The target is a DUF1828 domain-containing protein: MSEDFKIETPYLPGEKGCRITWLFTDDEEKTLYLRHEDLVEIIEILDHGSTAKIEMEDGASSILVNSDSTDFFLAGQKSQKIETLALKIALKEFMKNNPDA

The starting nanobody, numbered sequentially along its chain, is: EVQLVESGGGVVQPGGSLRLSCAASGFTVSETIMYWYRQAAGIERELIAAILTGGSTEYVDSVKGRFTISRDNSENTMYLQMNSLRAEDTGLYYCATIDPGKRDLNPDYWGQGTLVTVSS

A model of the two together, with the target as the first chain:
Amino acid sequence: MSEDFKIETPYLPGEKGCRITWLFTDDEEKTLYLRHEDLVEIIEILDHGSTAKIEMEDGASSILVNSDSTDFFLAGQKSQKIETLALKIALKEFMKNNPDA
Amino acid sequence: EVQLVESGGGVVQPGGSLRLSCAASGFTVSETIMYWYRQAAGIERELIAAILTGGSTEYVDSVKGRFTISRDNSENTMYLQMNSLRAEDTGLYYCATIDPGKRDLNPDYWGQGTLVTVSS
């Protein structure tokens, strides 16, 4: 995969959803929290191969899924990008290992 | 020691077919995610296909319906069947993998690559 990122459980034990962390060379990390409902919606979009925009509950953030890249637009932050195939693989492996997420 | 060795590349006309092999040693092909990447001259390596630990497969749109990834656990080998080849499929094809059970899915191990040339 061309961009370094990982998907992990939330920090609090028992909390549903996941964290996406982008890994940068200068020890900087950027982390996004996704709720269970966001995970379900994103996975459905990815499984259908659709282009779609997901408005997050805060009203100021969105995720734009395209066939080759997925862009994360977060209020007050630089947008982040993940290759769509890489995101799909990572989320499917995460859900396989974390069925209660 | 983990090793991946690609083979099966060559020169083919547009519309033709090739099957690539990725022979693995030092781990079992079914215990980790395995990937196919390709690299055209002057361009970054591009992830094109993956076979997940449960056996499901994923592809980029540009190869869906034309390429099929598979594995043979008894030969510890992954394959990429490439049909309906186009000029834009020309490039160096790599297989790649990660350590088993790792949460960071960036590849840790790479083969040397096998060259596919699609030309008329």

All structures and binding outcomes here are computed predictions, with no measurements behind them.

What happens when the binder changes Leu52 to Tyr, Thr53 to Met, Gly54 to Val and Asp104 to Glu? Leu52 rests on the target's Ile89 and Glu93, Thr53 hydrogen-bonds to its Lys96, and the other two make only glancing contact. Predicted affinity falls. The variant has no reliable bound structure, so the cause cannot be traced.

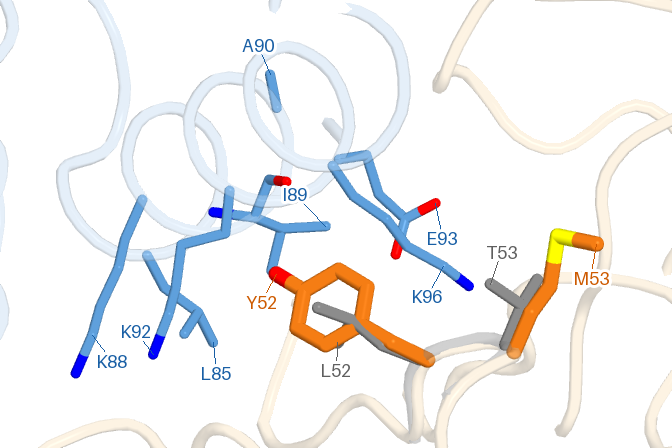
Leu52 to Tyr and Thr53 to Met are overlaid on the parent's pose, with old side chains gray, new ones orange and target residues, including Ile89, Glu93 and Lys96, blue. These views use one predicted model apiece and draw its polar contacts as dashes; a bond that most other predictions lack is treated as absent in the text.

How does the binder fare with Gly54 to Arg and Asn106 to Pro? Gly54 grazes target Lys96, while Asn106 lies against target Asp4 and hydrogen-bonds to it. The pair is expected to hurt, and the binding geometry is uncertain. Proline lacks asparagine's hydrogen-bonding amide, which may matter, though Arg54 could also contribute.

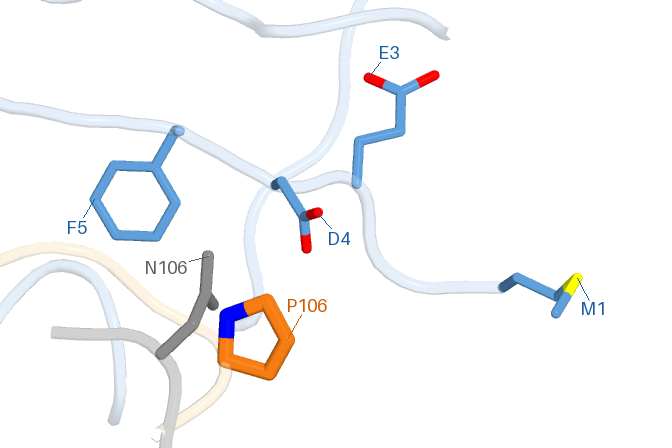
Asn106 to Pro is shown beside target Glu3, Asp4 and Phe5.

What about Arg103 to Pro with Asp104 to Ser, both in the binder's CDR3 loop? Arg103 only brushes target Thr9, and Asp104 skims target Phe5, Lys6 and Leu23. The result is a large predicted gain, and this variant becomes the parent. Pro103 packs against target Lys6, and Ser104 hydrogen-bonds to target Asp4. Along the target helix around Ile89, some contacts form and others lapse. Removing a negative charge near Asp4 and stiffening the loop may both help, but their shares cannot be separated.

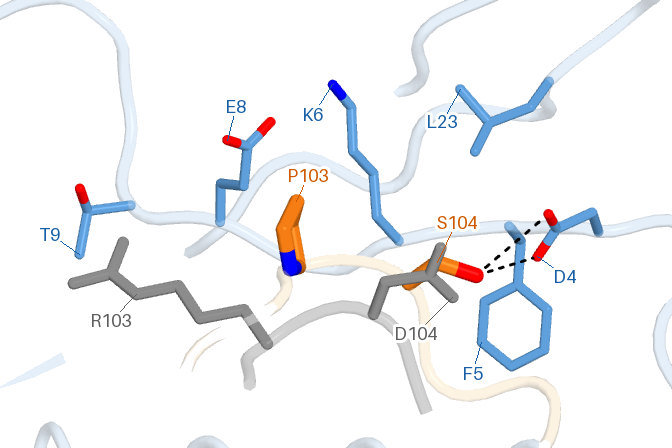
Arg103 to Pro and Asp104 to Ser appear with target Asp4, Lys6 and Thr9.

Does Gly54 to Ser matter, given that this CDR2 glycine scarcely reaches target Lys96? Predicted affinity is essentially unchanged, and the parent stays. Serine now leans on Lys96, but contact with a flexible lysine apparently adds little.

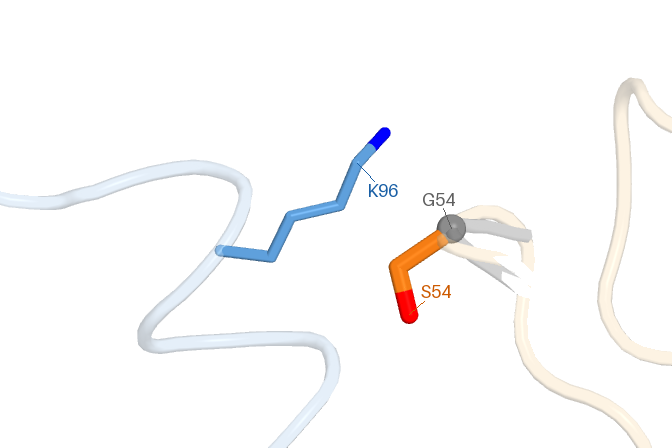
Gly54 to Ser is drawn next to target Lys96.

What follows from Leu52 to Asn, Gly54 to Gln, Glu58 to Trp and Leu105 to Met? On the target helix, Leu52 covers Ile89, Lys92 and Glu93, Gly54 lies near Lys96, Glu58 forms salt bridges with Lys88 and Lys92, and Leu105 meets Ala90. The calculation strongly disfavors the set and cannot place it with confidence. Losing the salt bridges is one plausible cause.

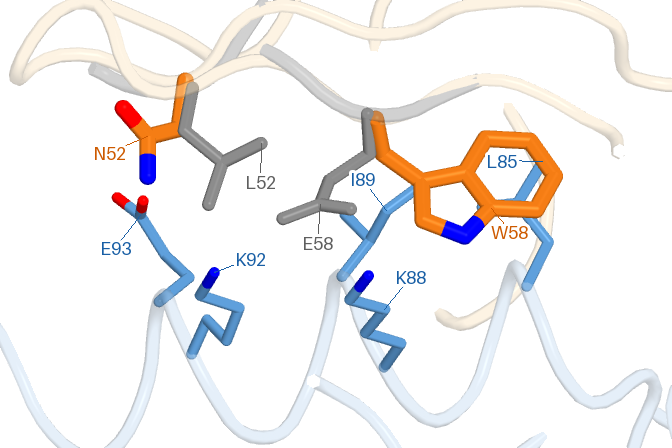
Glu58 to Trp and Leu52 to Asn are overlaid on the parent's pose near target Lys88, Ile89 and Lys92.

How do Tyr35 to Arg, Ala50 to Tyr, Ser104 to Lys and Asn106 to Pro work together? The first two positions touch target Ile89, and the last two hydrogen-bond to target Asp4. Predicted affinity falls sharply, with no dependable model of the complex. Added charge and bulk may fit poorly around the nonpolar Ile89, and the Asp4 bonds are also at risk.

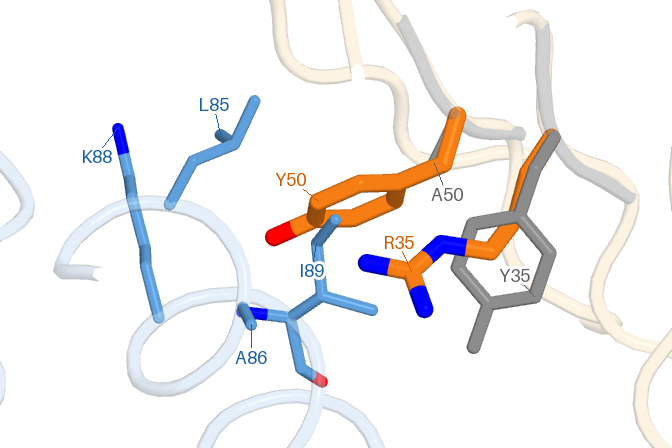
Ala50 to Tyr and Tyr35 to Arg are placed on the parent's pose beside target Leu85 and Ile89.

What is the effect of Glu58 to Arg with Pro103 to Asp? Glu58 pairs with the target's Lys88 and Lys92, though it also lies near its Asp47, and Pro103 rests on target Lys6. A large predicted loss follows. The new contacts are uncertain, but arginine would bring a positive charge toward two lysines, and giving up proline may loosen CDR3.

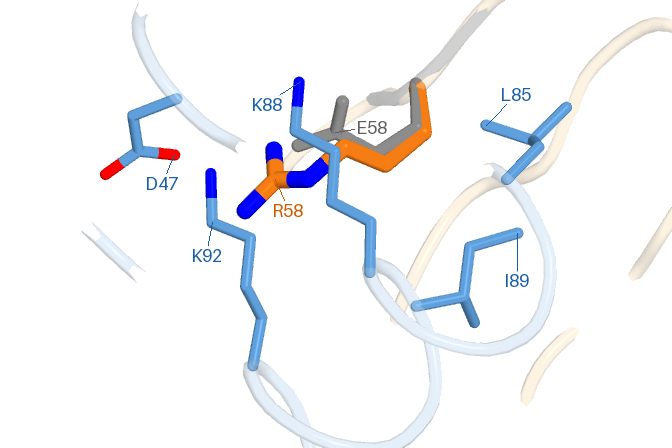
Glu58 to Arg is superimposed on the parent's pose with target Asp47, Lys88 and Lys92.

Where do Glu58 to Trp, Pro103 to Phe, Ser104 to Lys and Asn106 to Gln lead? The old residues supply the same salt bridges, the contact with target Lys6 and hydrogen bonds to target Asp4. This combination is expected to hurt badly, and no convincing bound arrangement emerges. The acid at 58 is again missing, but the CDR3 changes could matter as much.

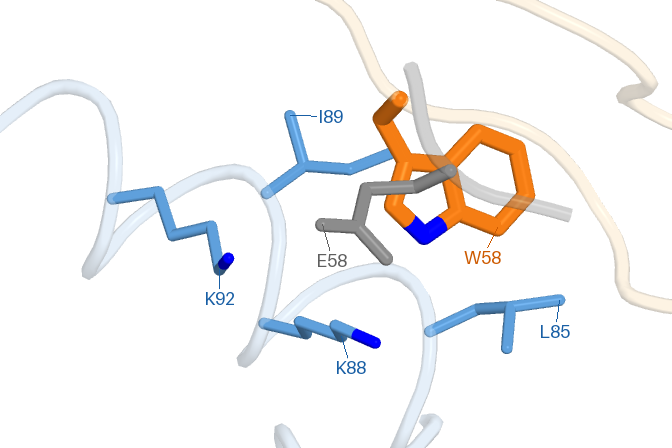
Glu58 to Trp is shown among target Leu85, Lys88, Ile89 and Lys92.

How does CDR2 respond to Leu52 to Tyr and Gly54 to Trp? Leu52 sits on target Ile89, Lys92 and Glu93, with Gly54 just reaching target Lys96. Predicted affinity falls steeply. Tyr52 keeps leucine's partners and Trp54 lies against Lys96, but Thr53 between them loses its hydrogen bonds to Glu93 and Lys96. The two large rings may push it out of position.

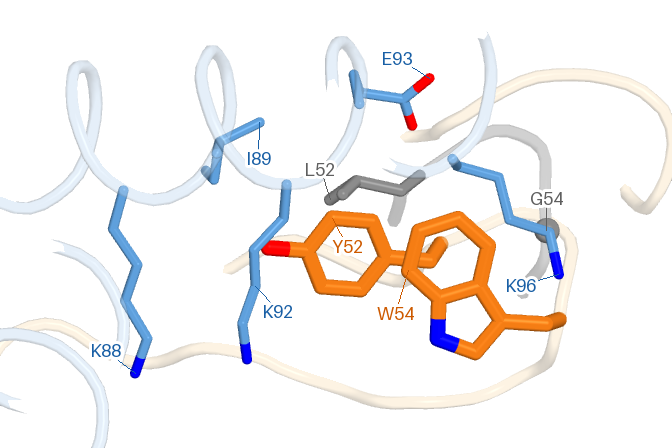
Leu52 to Tyr and Gly54 to Trp face target Ile89, Lys92, Glu93 and Lys96.

What comes of Ile33 to Asn, Leu52 to Tyr, Gly54 to Ser and Ser104 to Trp? Ile33 and Leu52 both contact target Ile89 and Glu93, Gly54 grazes target Lys96, and Ser104 bonds to target Asp4. The calculation favors this variant, and all four changes pass into the new parent. Trp104 spreads across target Asp4, Phe5, Lys6, Thr21, Leu23 and Glu29, and the backbone of binder Leu105 gains a hydrogen bond to Asp4. Asn33 and Ser54 hardly touch the target, and binder Thr53 again loses its bonds. The broad tryptophan contact probably outweighs these losses, although it is not tested alone.

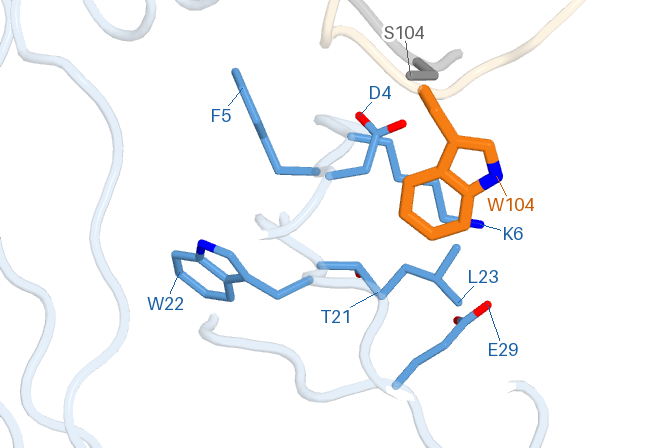
Ser104 to Trp is shown with target Asp4, Phe5, Lys6, Thr21, Leu23 and Glu29.

What if the only change is Tyr52 to Leu, replacing the ring that rests on target Ile89 and Glu93? Predicted affinity rises, making this the parent. Leucine touches those residues only lightly, and binder Tyr35 and Ala50 also draw away from Ile89, but binder Asn33 gains a hydrogen bond to Glu93. The smaller side chain may let the neighboring loops settle more comfortably.

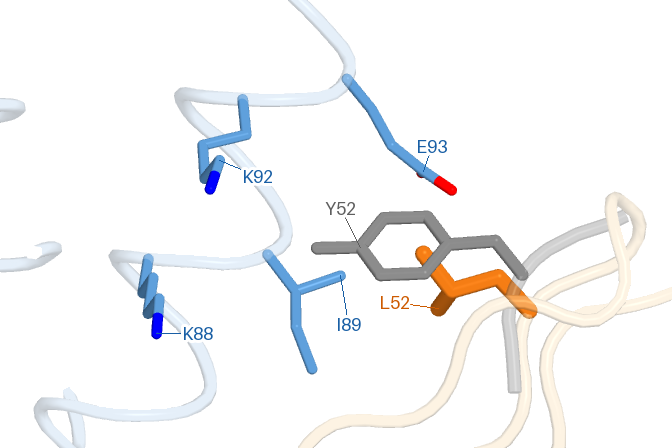
Tyr52 to Leu appears beside target Lys88, Ile89, Lys92 and Glu93.

With that hydrogen bond to target Glu93 in place, what does Asn33 to Arg do in CDR1? It brings a predicted loss. Arginine lies against target Ile89 and Glu93 without forming a salt bridge, and binder Leu47 loses a backbone hydrogen bond to target Glu83. The long side chain may shift the binder, so a nearby opposite charge is no guarantee of benefit.

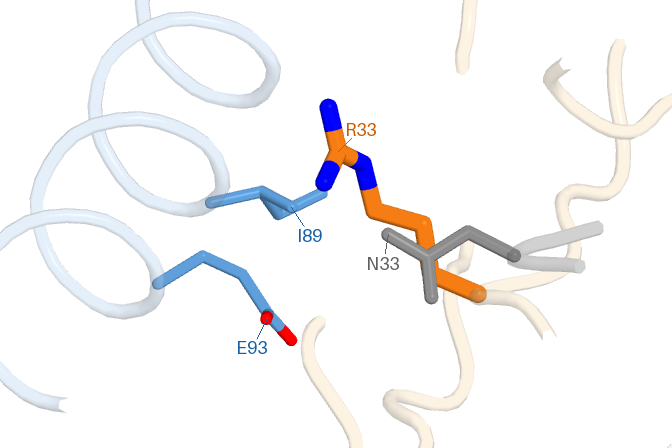
Asn33 to Arg is drawn with target Ile89 and Glu93.

How does Leu105 to Asp fare? This leucine packs against target Phe5 and Lys6, while its backbone hydrogen-bonds to target Asp4 and to the backbone of Phe5. The change is strongly disfavored by the calculation. Aspartate keeps no stable contact with the target, and binder Pro103 and Asn33 lose their partners, although Trp104 gains contact with the target helix. Lost nonpolar packing and repulsion from Asp4 probably displace the loop.

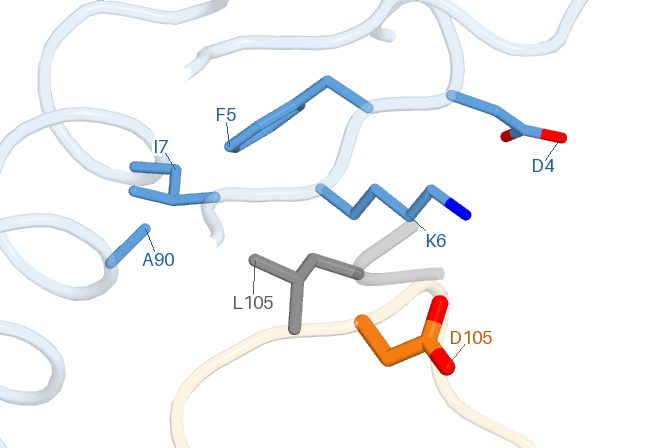
Leu105 to Asp is shown near target Asp4, Phe5 and Lys6.

What happens with Pro103 to Tyr and Leu105 to Pro? Both old residues touch target Lys6, and Leu105 also makes the backbone bonds just described. Predicted affinity falls a long way, and the binder's placement becomes unclear. Proline has no backbone NH to donate to the target strand, though Tyr103 may share responsibility.

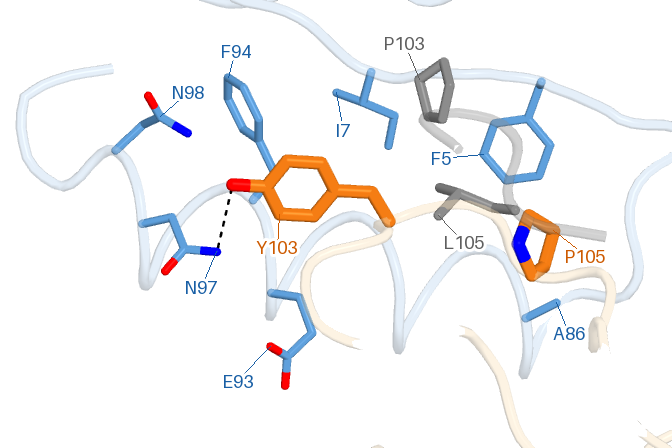
Leu105 to Pro and Pro103 to Tyr appear with target Phe5, Ile7, Glu93 and Phe94.

What about Asn33 to Thr, Glu58 to Phe, Trp104 to Phe and Asn106 to Ile? In that order, the old residues engage the target's Glu93, its Lys88 and Ile89, the patch around Leu23, and Glu3 and Asp4. The predicted loss is large, with no trustworthy structure to inspect. Removing a salt bridge and two hydrogen-bonding amides while shrinking the ring could explain it, but no single change can be blamed.

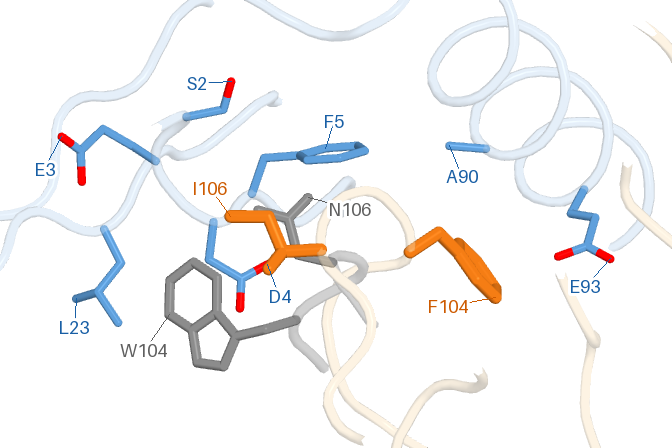
Trp104 to Phe and Asn106 to Ile are overlaid on the parent's pose near target Glu3, Asp4, Phe5 and Leu23.

What does Leu105 to Pro do alone, at the residue that holds target Asp4, Phe5 and Lys6? It is expected to hurt severely, and again no clear binding mode appears. Proline is therefore enough for a large predicted loss without Tyr103. As with aspartate here, the likely cost is both leucine's packing and the backbone pairing with the target strand.

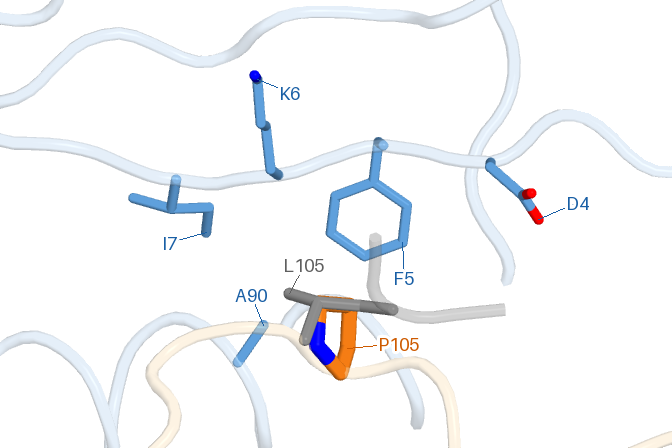
Leu105 to Pro is drawn beside target Asp4, Phe5, Lys6 and Ile7.

How do Asn33 to Ile and Trp104 to Tyr compare with the parent? Asn33 bonds to target Glu93, and Trp104 covers the patch around target Leu23. Predicted affinity holds about level, so the parent is kept. Ile33 packs against target Ile89 and Glu93, while Tyr104 retains much of tryptophan's footprint and hydrogen-bonds to target Glu29. Other packing on Ile89 returns as framework contacts with target Glu83 and Leu85 lapse. Both changes may be tolerated, or their effects may cancel.

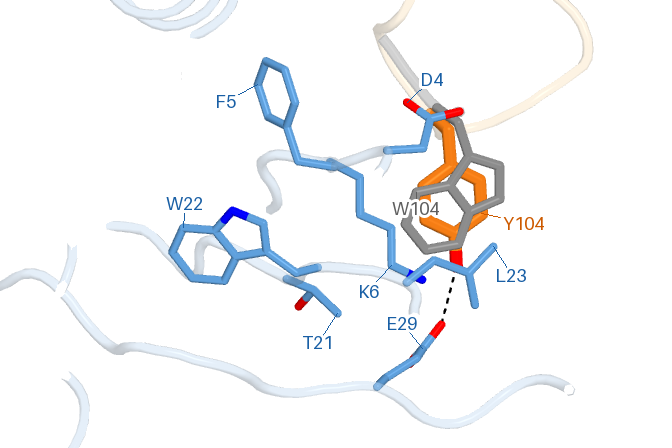
Trp104 to Tyr is shown with target Asp4, Phe5, Lys6, Leu23 and Glu29.

The best design overall carries Ile33 to Asn, Gly54 to Ser, Arg103 to Pro and Asp104 to Trp, with leucine back at 52. Its interface is confidently modelled, and its predicted affinity is far above that of the start: EVQLVESGGGVVQPGGSLRLSCAASGFTVSETNMYWYRQAAGIERELIAAILTSGSTEYVDSVKGRFTISRDNSENTMYLQMNSLRAEDTGLYYCATIDPGKPWLNPDYWGQGTLVTVSS

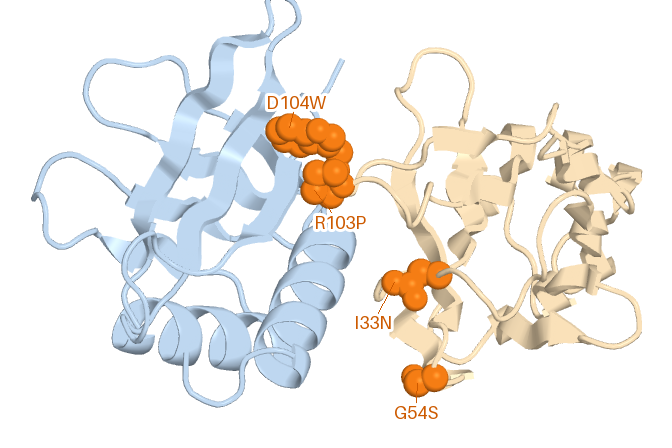
The whole final complex shows the target in pale blue and the binder in pale orange, with side chains that differ from the start as orange spheres.

Against this target, the predictions favor a binder that holds both the strand around Phe5 and the helix around Ile89. On the strand side, they favor a CDR3 with proline at 103, a large aromatic residue at 104 (tryptophan or perhaps tyrosine), leucine at 105 with its backbone free to pair, and asparagine at 106 beside target Glu3 and Asp4. On the helix side, they favor Glu58 opposite target Lys88, leucine over tyrosine at 52, a medium-sized residue such as asparagine at 33, and glycine or serine at 54. The binder's framework residues Leu47 and Val60 add nonpolar contact with target Leu85.

The clearest things to avoid are aspartate or proline at 105 and arginine at 33, each disfavored on its own. Replacing Glu58 or Asn106, or putting anything larger than serine at 54, also accompanies a predicted loss every time, though only ever alongside other changes.